Side-chain recognition between a nanobody and a HicB-like antitoxin

A serine on one strand of the target offers its backbone as a hydrogen-bonding partner, with an acidic loop and a partly hydrophobic helix nearby. The target is a bacterial protein containing a HicB-like antitoxin domain, and the binder is a nanobody. Every structure and outcome here is a computed view of the interface, not an experimental finding.

Target sequence: MMDHQYHINVFWSKEDKVWIADVPDLKPCSAHGDTPGEAIAEVQVAIGLWLDFAREHGHPIPEARYRPAIYAA

Starting nanobody: EVQLVESGGGLVQAGGSLRLFCAASGFTLSTYYDAWLRQAPGKRREWVALIEDDGEIHYAKSVKDRFTISRDNAKNTVSLQMNSLKPEDTAIYFCAKDIRSRDGDYMSWGQGTQVTVSS

Here is the predicted structure of the unmutated complex.
């Protein structure tokens, strides 16, 4: 319901030669793609899967609290 | 580079069976879990079955008792036996693995294999 407001980090993996998208508030929740846009799209799918699994098992749904400093990254 | 390739999909009549296979290449397959996902036309991707590193298995309610996930660590393969198939099982099926990387862990899945169940 309010599950699409999570912060997403996107960065390049030198080892695997892919873009990784990661969701700090939903550890572990991440995905990859050949471009940053693809990684973001795939992690949206992973968010949905994470939340569906948590709801089915009665696990708490974390708040979207992560806010990194823009210039510290 | 890690690659996952699903196979075994096809067209089958309701009540039939298919067995899907997941092949992984390009690496050391050190994972915490293996899973099967699916995506039906116009719907969000959903999890179907999951097997954890310790062998604990979970199924979505819609497939429980009809589908069986299995893993062969010696052959580095994961499969999904699908019995009593229904038209609502029609979807692209993806295998998924949690990939361990020095740059960060991430979920990966292949391009998928189409399963079509006709009524």
């Amino acid at each position: 319901m309010m599950d699409h407001q999570y912060h997403i980090n996107v960065f390049w993996s030198k080892e695997d030669k892919v873009w990784i998208a990661d969701v700090p508030d939903l550890k572990p929740c991440s995905a990859h793609g050949d471009t940053p846009g693809e990684a973001i799209a795939e992690v949206q799918v992973a968010i949905g899967l994470w939340l569906d699994f948590a709801r089915e098992h009665g696990h708490p749904i974390p708040e979207a609290r992560y806010r990194p400093a823009i210039y510290a990254a | 580079e890690v690659q996952l390739v699903e196979s075994g999909g096809g067209l089958v009549q309701a009540g039939g069976s298919l067995r899907l296979f997941c092949a992984a290449s390009g690496f050391t397959l050190s994972t915490y879990y293996d899973a099967w996902l699916r995506q039906a036309p116009g719907k969000r991707r959903e999890w179907v079955a999951l097997i954890e590193d310790d062998g604990e298995i979970h199924y979505a309610k819609s497939v429980k008792d009809r589908f069986t996930i299995s893993r062969d660590n010696a052959k580095n393969t994961v499969s999904l036996q699908m019995n009593s198939l229904k038209p609502e099982d029609t979807a692209i099926y993806f295998c998924a693995k949690d990939i361990r990387s020095r740059d960060g862990d991430y979920m990966s899945w292949g391009q998928g294999t189409q399963v079509t169940v006709s009524s």

Numbering is sequential along each chain, not by an antibody scheme. The serine, target Ser30, pairs backbones with Met107 of the binder's CDR3, a loop that also meets target Ser13 to Asp16, Ile20, Ala31 and His32. The binder's framework covers the helix. Each step modifies the baseline, the best design so far, and only predicted gains are carried forward.

Step 1. Asp98Phe in CDR3 is a predicted gain and enters the baseline. The aspartate has no stable partner on the target, whereas the phenylalanine rests against target Pro28. Proline's nonpolar ring probably suits an aromatic neighbour better than a carboxylate.

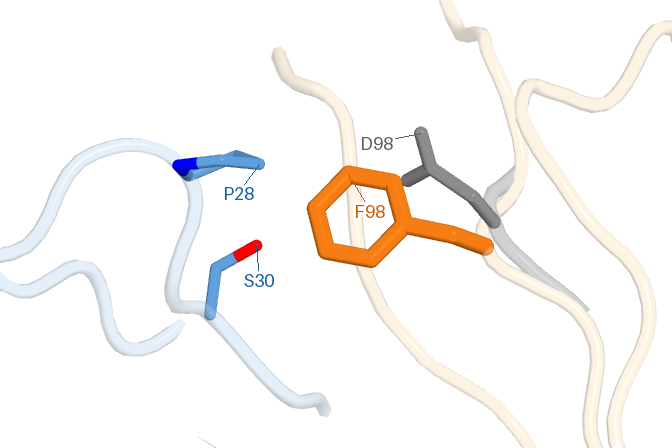
Asp98Phe beside target Pro28 and Ser30, with the old side chain gray, the new one orange and target residues blue. Dashes in these pictures mark polar contacts in a single prediction; some don't hold up in repeat predictions, and the text doesn't count them.

Step 2. Ser101Lys+Asp105His, both in CDR3, is predicted to be harmful. Lys101 trades serine's hydrogen bond to target Asp16 for a salt bridge, and His105 keeps the backbone bond to target Ser30. Binder Met107 now reaches target Leu49, but binder Arg102 loses its backbone bond to target Glu15. Charge pairing may not make up for a disturbed loop.

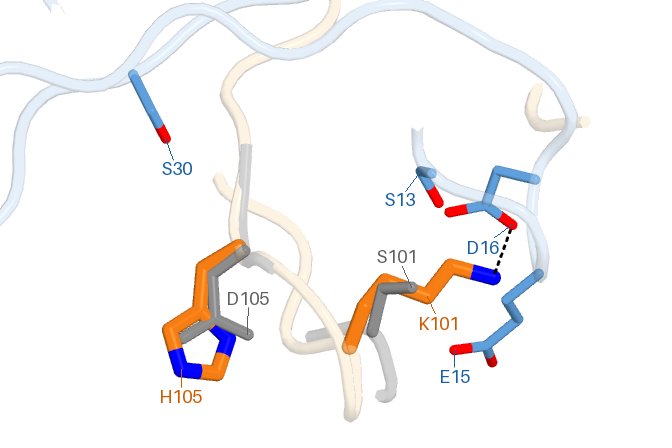
Ser101Lys+Asp105His with target Ser13, Glu15, Asp16 and Ser30.

Step 3. Arg102Lys+Tyr106Phe in CDR3 is predicted to be harmless, and the baseline stands. Lysine reproduces arginine's contacts with target Glu15. Phenylalanine gives up the hydrogen bond to target Asp16 and the packing against Ser30, yet still lies against Asp16, Ile20, Ala31 and His32. The ring appears to matter more than its hydroxyl.

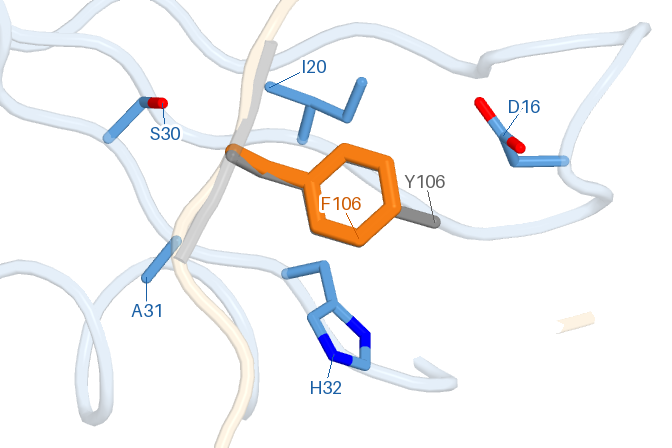
Tyr106Phe among target Asp16, Ile20, Ser30, Ala31 and His32.

Step 4. Tyr106Arg+Ser108Asn in CDR3 gives a predicted loss. Arginine forms a salt bridge with target Asp16 but abandons Ile20, Ala31 and His32, and binder Arg102 loses its backbone bond to target Glu15. Asn108 preserves the hydrogen bond to target His32, so the missing ring is the likelier cause.

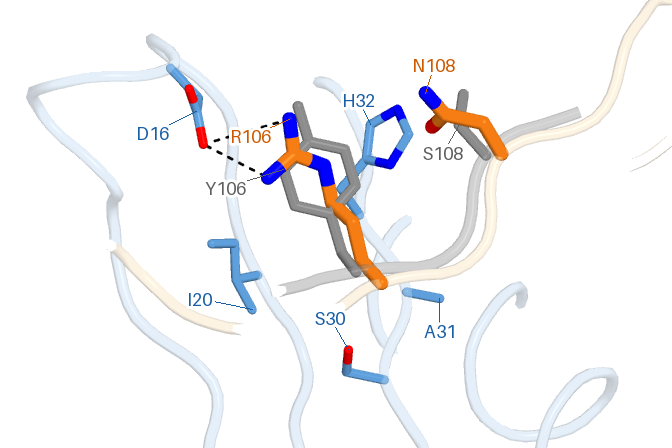
Tyr106Arg+Ser108Asn with target Asp16, Ile20, Ser30 and His32.

Step 5. Phe98Tyr+Met107Leu leaves the prediction essentially unchanged and is not kept. Tyr98 stays on target Pro28 and adds hydrogen bonds to Cys29 and Ser30, while Leu107 maintains the backbone pairing with Ser30. The new bonds may only repay the cost of taking the hydroxyl out of water.

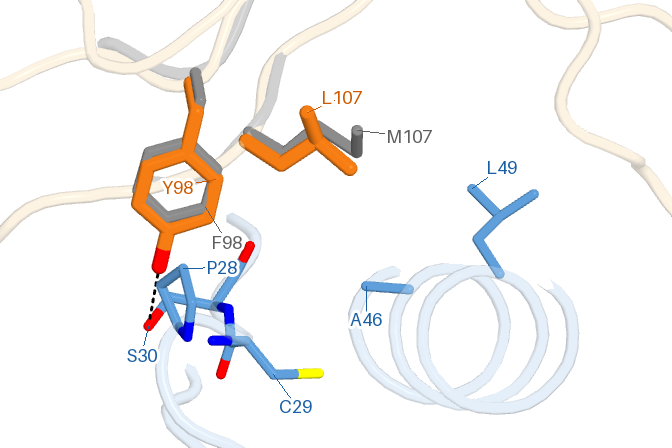
Phe98Tyr+Met107Leu with target Pro28, Cys29, Ser30 and Leu49.

Step 6. Asp103Ile+Tyr106Ala in CDR3 brings a large predicted loss. In the baseline, Asp103 touches target Ser13 and hydrogen-bonds to the backbone of Lys14 and Glu15. An isoleucine side chain cannot make such bonds, nor can alanine fill the space of a ring. The variant cannot be docked reliably, so this explanation is inferred from the old contacts.

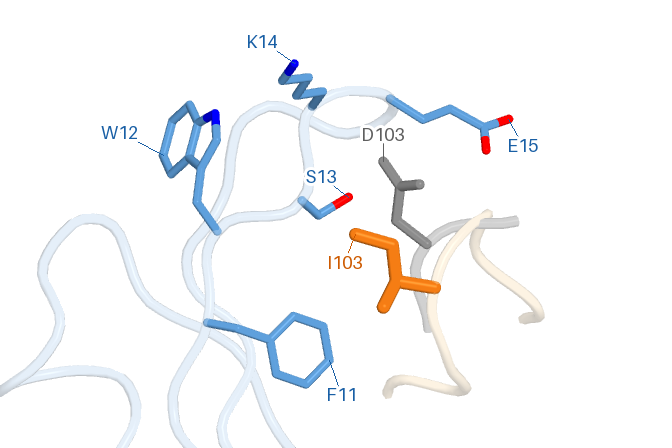
Asp103Ile, laid onto the earlier design's pose, near target Ser13, Lys14 and Glu15.

Step 7. Ser108Gln alone is predicted to be harmful. Glutamine keeps the hydrogen bond to target His32 and also leans against it, and binder Met107 gains a backbone bond to the same histidine. These added contacts do not explain the loss.

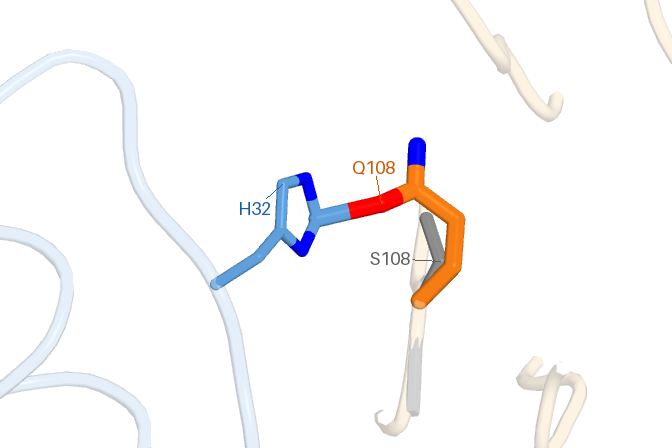
Ser108Gln beside target His32.

Step 8. With Ser101Tyr+Arg102Thr, the predicted loss is large, and no dependable arrangement of the complex emerges. The original residues hydrogen-bond to target Asp16 and Glu15, respectively. A bulky tyrosine may crowd this acidic loop, or branched threonine may bend the binder's backbone away.

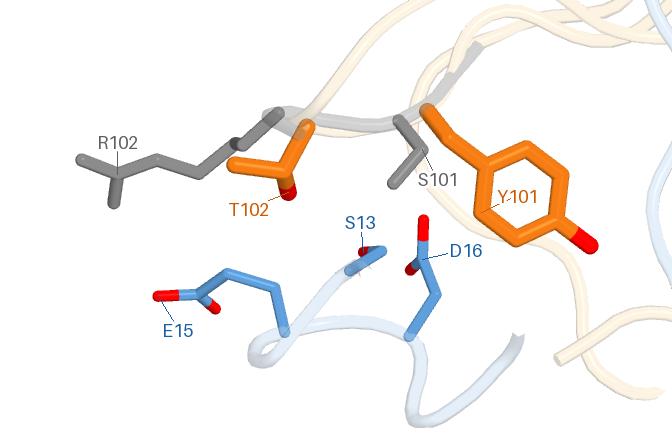
Ser101Tyr+Arg102Thr with target Ser13, Glu15 and Asp16.

Step 9. Asp103Met+Ser108Leu is predicted to be very harmful, leaving the binder's placement uncertain. Both replacements put nonpolar groups where the baseline makes hydrogen bonds, to the target's Lys14 and Glu15 backbone and to its His32. Those polar partners are plausibly left unsatisfied.

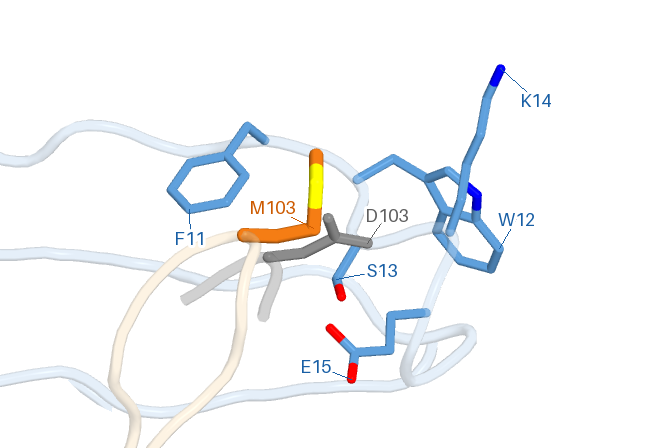
Asp103Met near target Phe11, Ser13, Lys14 and Glu15.

Step 10. Phe98Met+Tyr106Arg produces a large predicted loss. Methionine still touches target Pro28, while arginine again exchanges broad packing for a salt bridge with target Asp16. Binder residues 101 to 103 shed hydrogen bonds to the acidic loop, and Asp103 nears the like charge of Asp16. New contacts between binder His58 and target His57 apparently do not compensate.

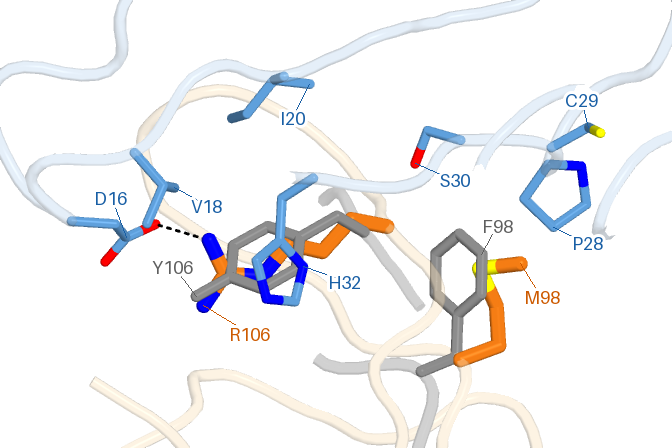
Phe98Met+Tyr106Arg with target Asp16, Ile20, Pro28 and Ser30.

Step 11. Phe98Leu+Tyr106His is predicted to be strongly harmful, with no trustworthy model of the complex. Leucine removes the aromatic face from target Pro28. Histidine, smaller and more polar than tyrosine, may cover target Ile20 and Ala31 poorly, though the two effects cannot be separated.

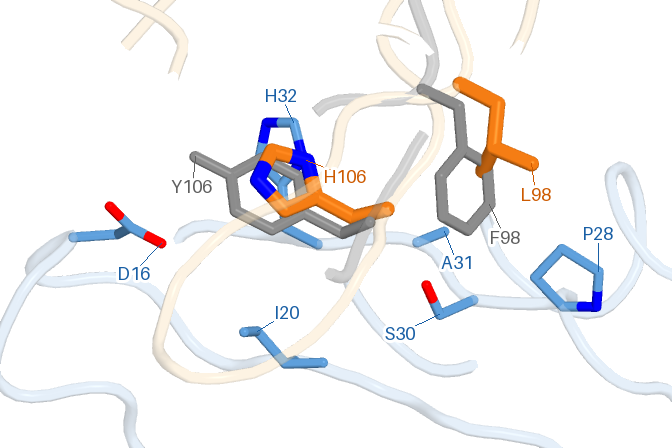
Phe98Leu+Tyr106His with target Asp16, Ile20, Pro28 and Ala31.

Step 12. Tyr32Leu+Arg102Gly yields a predicted gain, and both replacements join the baseline. In CDR1, Leu32 reaches target Pro28, where tyrosine had no lasting contact. Gly102 loses arginine's packing against target Glu15 but keeps the backbone bond. Binder Asp103 now touches Glu15, and binder Met107 meets target Leu49. Better cover of the proline, a more pliable loop, or both may be responsible.

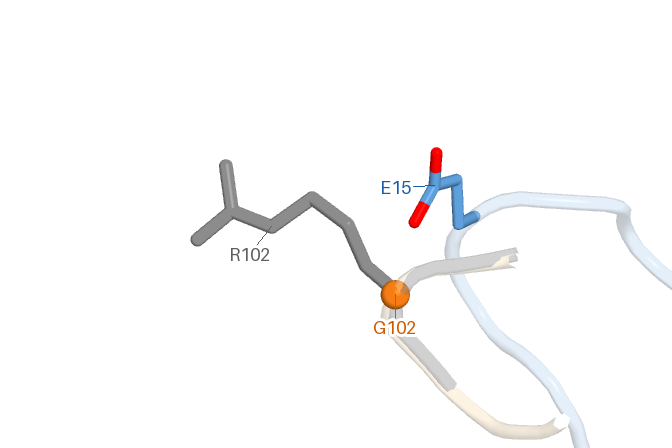
Arg102Gly beside target Glu15.

Step 13. Ser101His+Asp103His is a large predicted loss. His101 still hydrogen-bonds to target Asp16, but His103 retains none of aspartate's contacts. Binder Gly102 also releases target Glu15, and binder Met107 leaves target Leu49. Aspartate's bonds to the target backbone seem worth its closeness to the negative Glu15.

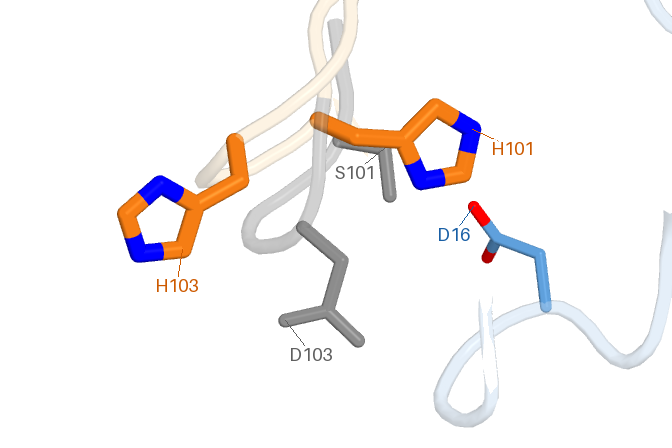
Ser101His+Asp103His near target Asp16, with the old binder laid onto the new pose.

Step 14. His58Tyr in CDR2 is predicted to be harmless but is not adopted. Either ring lies against target Phe53. Tyrosine replaces the hydrogen bond to target His57 with packing, while binder Met107 slips off target Leu49. The exchange looks roughly even.

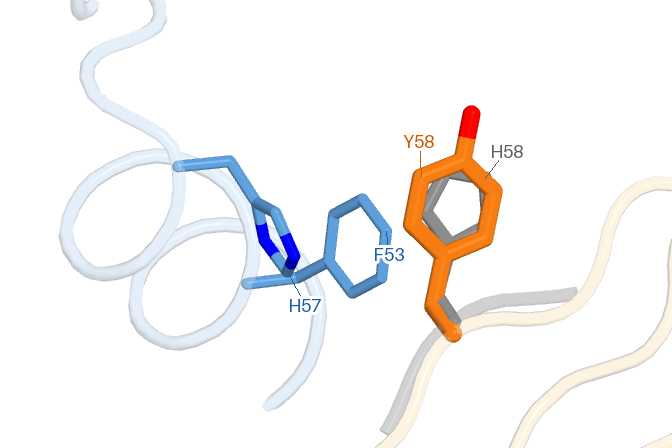
His58Tyr beside target Phe53 and His57.

Step 15. Tyr106Leu+Ser108Asn results in a large predicted loss, and the binder finds no convincing position. Asn108 could still bond to target His32 in step 4, so suspicion falls mainly on leucine. Hydrophobicity without a flat ring may not suffice along the target's Ser30 to His32 strand.

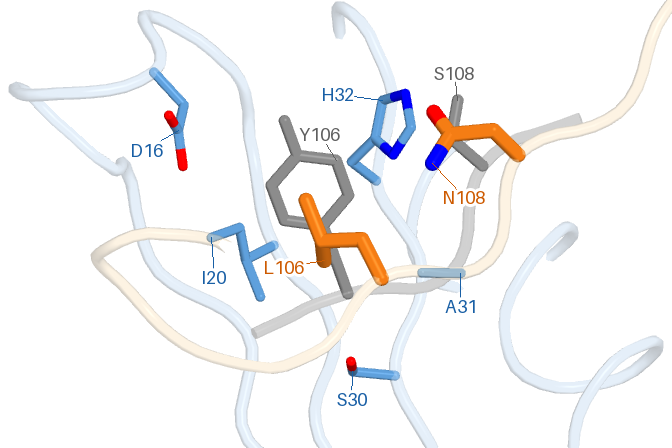
Tyr106Leu+Ser108Asn with target Ile20, Ser30, Ala31 and His32.

Step 16. Gly104Leu+Tyr106Thr in CDR3 is predicted to be very harmful. Glycine only grazes target Ile20, whereas leucine reaches target Phe11 and Asp22. Threonine, however, keeps only Ser30 among tyrosine's partners, and binder Gly102 and Asp103 lose contacts around the acidic loop. The added bulk probably cannot replace the ring, and may itself displace CDR3.

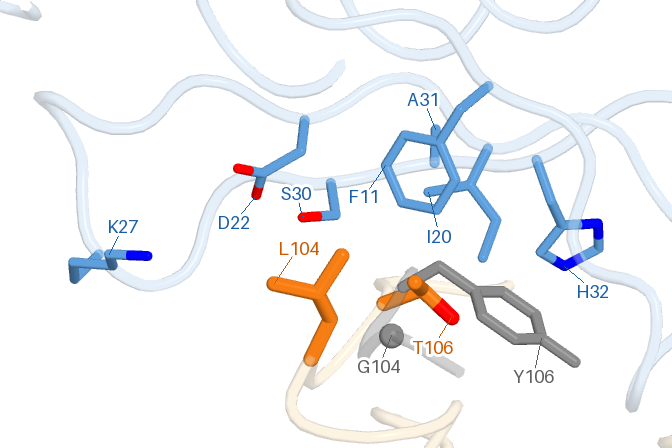
Gly104Leu+Tyr106Thr with target Phe11, Ile20, Asp22 and Ser30.

Step 17. Arg100Leu+Met107Leu in CDR3 is predicted to be helpful and becomes the baseline. Neither residue at position 100 makes a persistent target contact. Leu107 keeps the backbone pairing with target Ser30 but lacks methionine's contact with Leu49. The contacts do not account for the gain, which might arise within the loop itself.

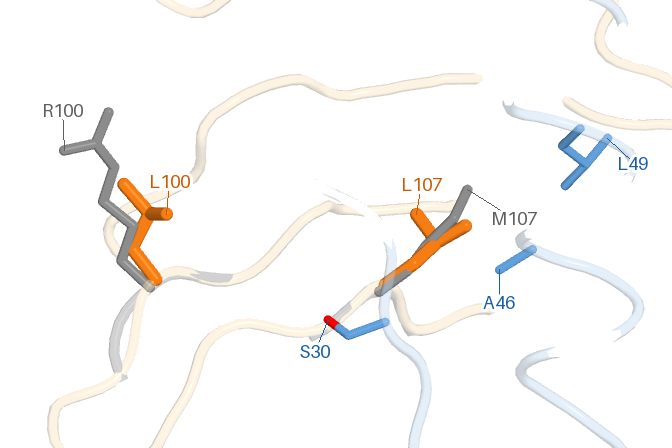
Arg100Leu+Met107Leu with target Ser30, Ala46 and Leu49.

The best design overall carries Tyr32Leu+Asp98Phe+Arg100Leu+Arg102Gly+Met107Leu. It represents a large predicted gain over the start, and its interface is modelled with moderate confidence.

Final nanobody: EVQLVESGGGLVQAGGSLRLFCAASGFTLSTLYDAWLRQAPGKRREWVALIEDDGEIHYAKSVKDRFTISRDNAKNTVSLQMNSLKPEDTAIYFCAKFILSGDGDYLSWGQGTQVTVSS

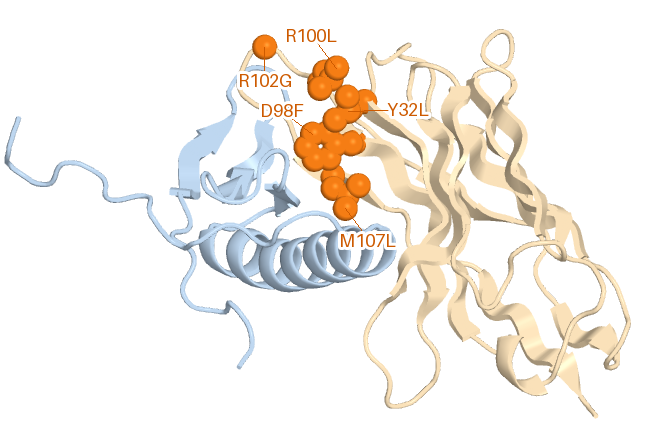
The final complex, with the target pale blue, the binder pale orange and side chains that differ from the start as orange spheres.

Against this target, the predictions favor a CDR3 that pairs its backbone with target Ser30 through methionine or leucine at 107 and lays tyrosine or phenylalanine at 106 across target Ile20, Ala31 and His32. They favor nonpolar cover for target Pro28, from an aromatic residue at 98 and possibly leucine at 32. Small polar side chains suit the polar sites: binder Ser101 for target Asp16, Asp103 for the target's loop backbone, and Ser108 for target His32. Position 102 can make its backbone bond without a side chain, and 58 accepts histidine or tyrosine. Framework Leu37, Arg45, Trp47 and Trp109 cover the target helix but remain untested.

The predictions disfavor removing the six-membered ring at 106, even in return for a salt bridge, replacing Asp103, or enlarging the serines at 101 and 108, although among these losses only Ser108Gln is seen in isolation.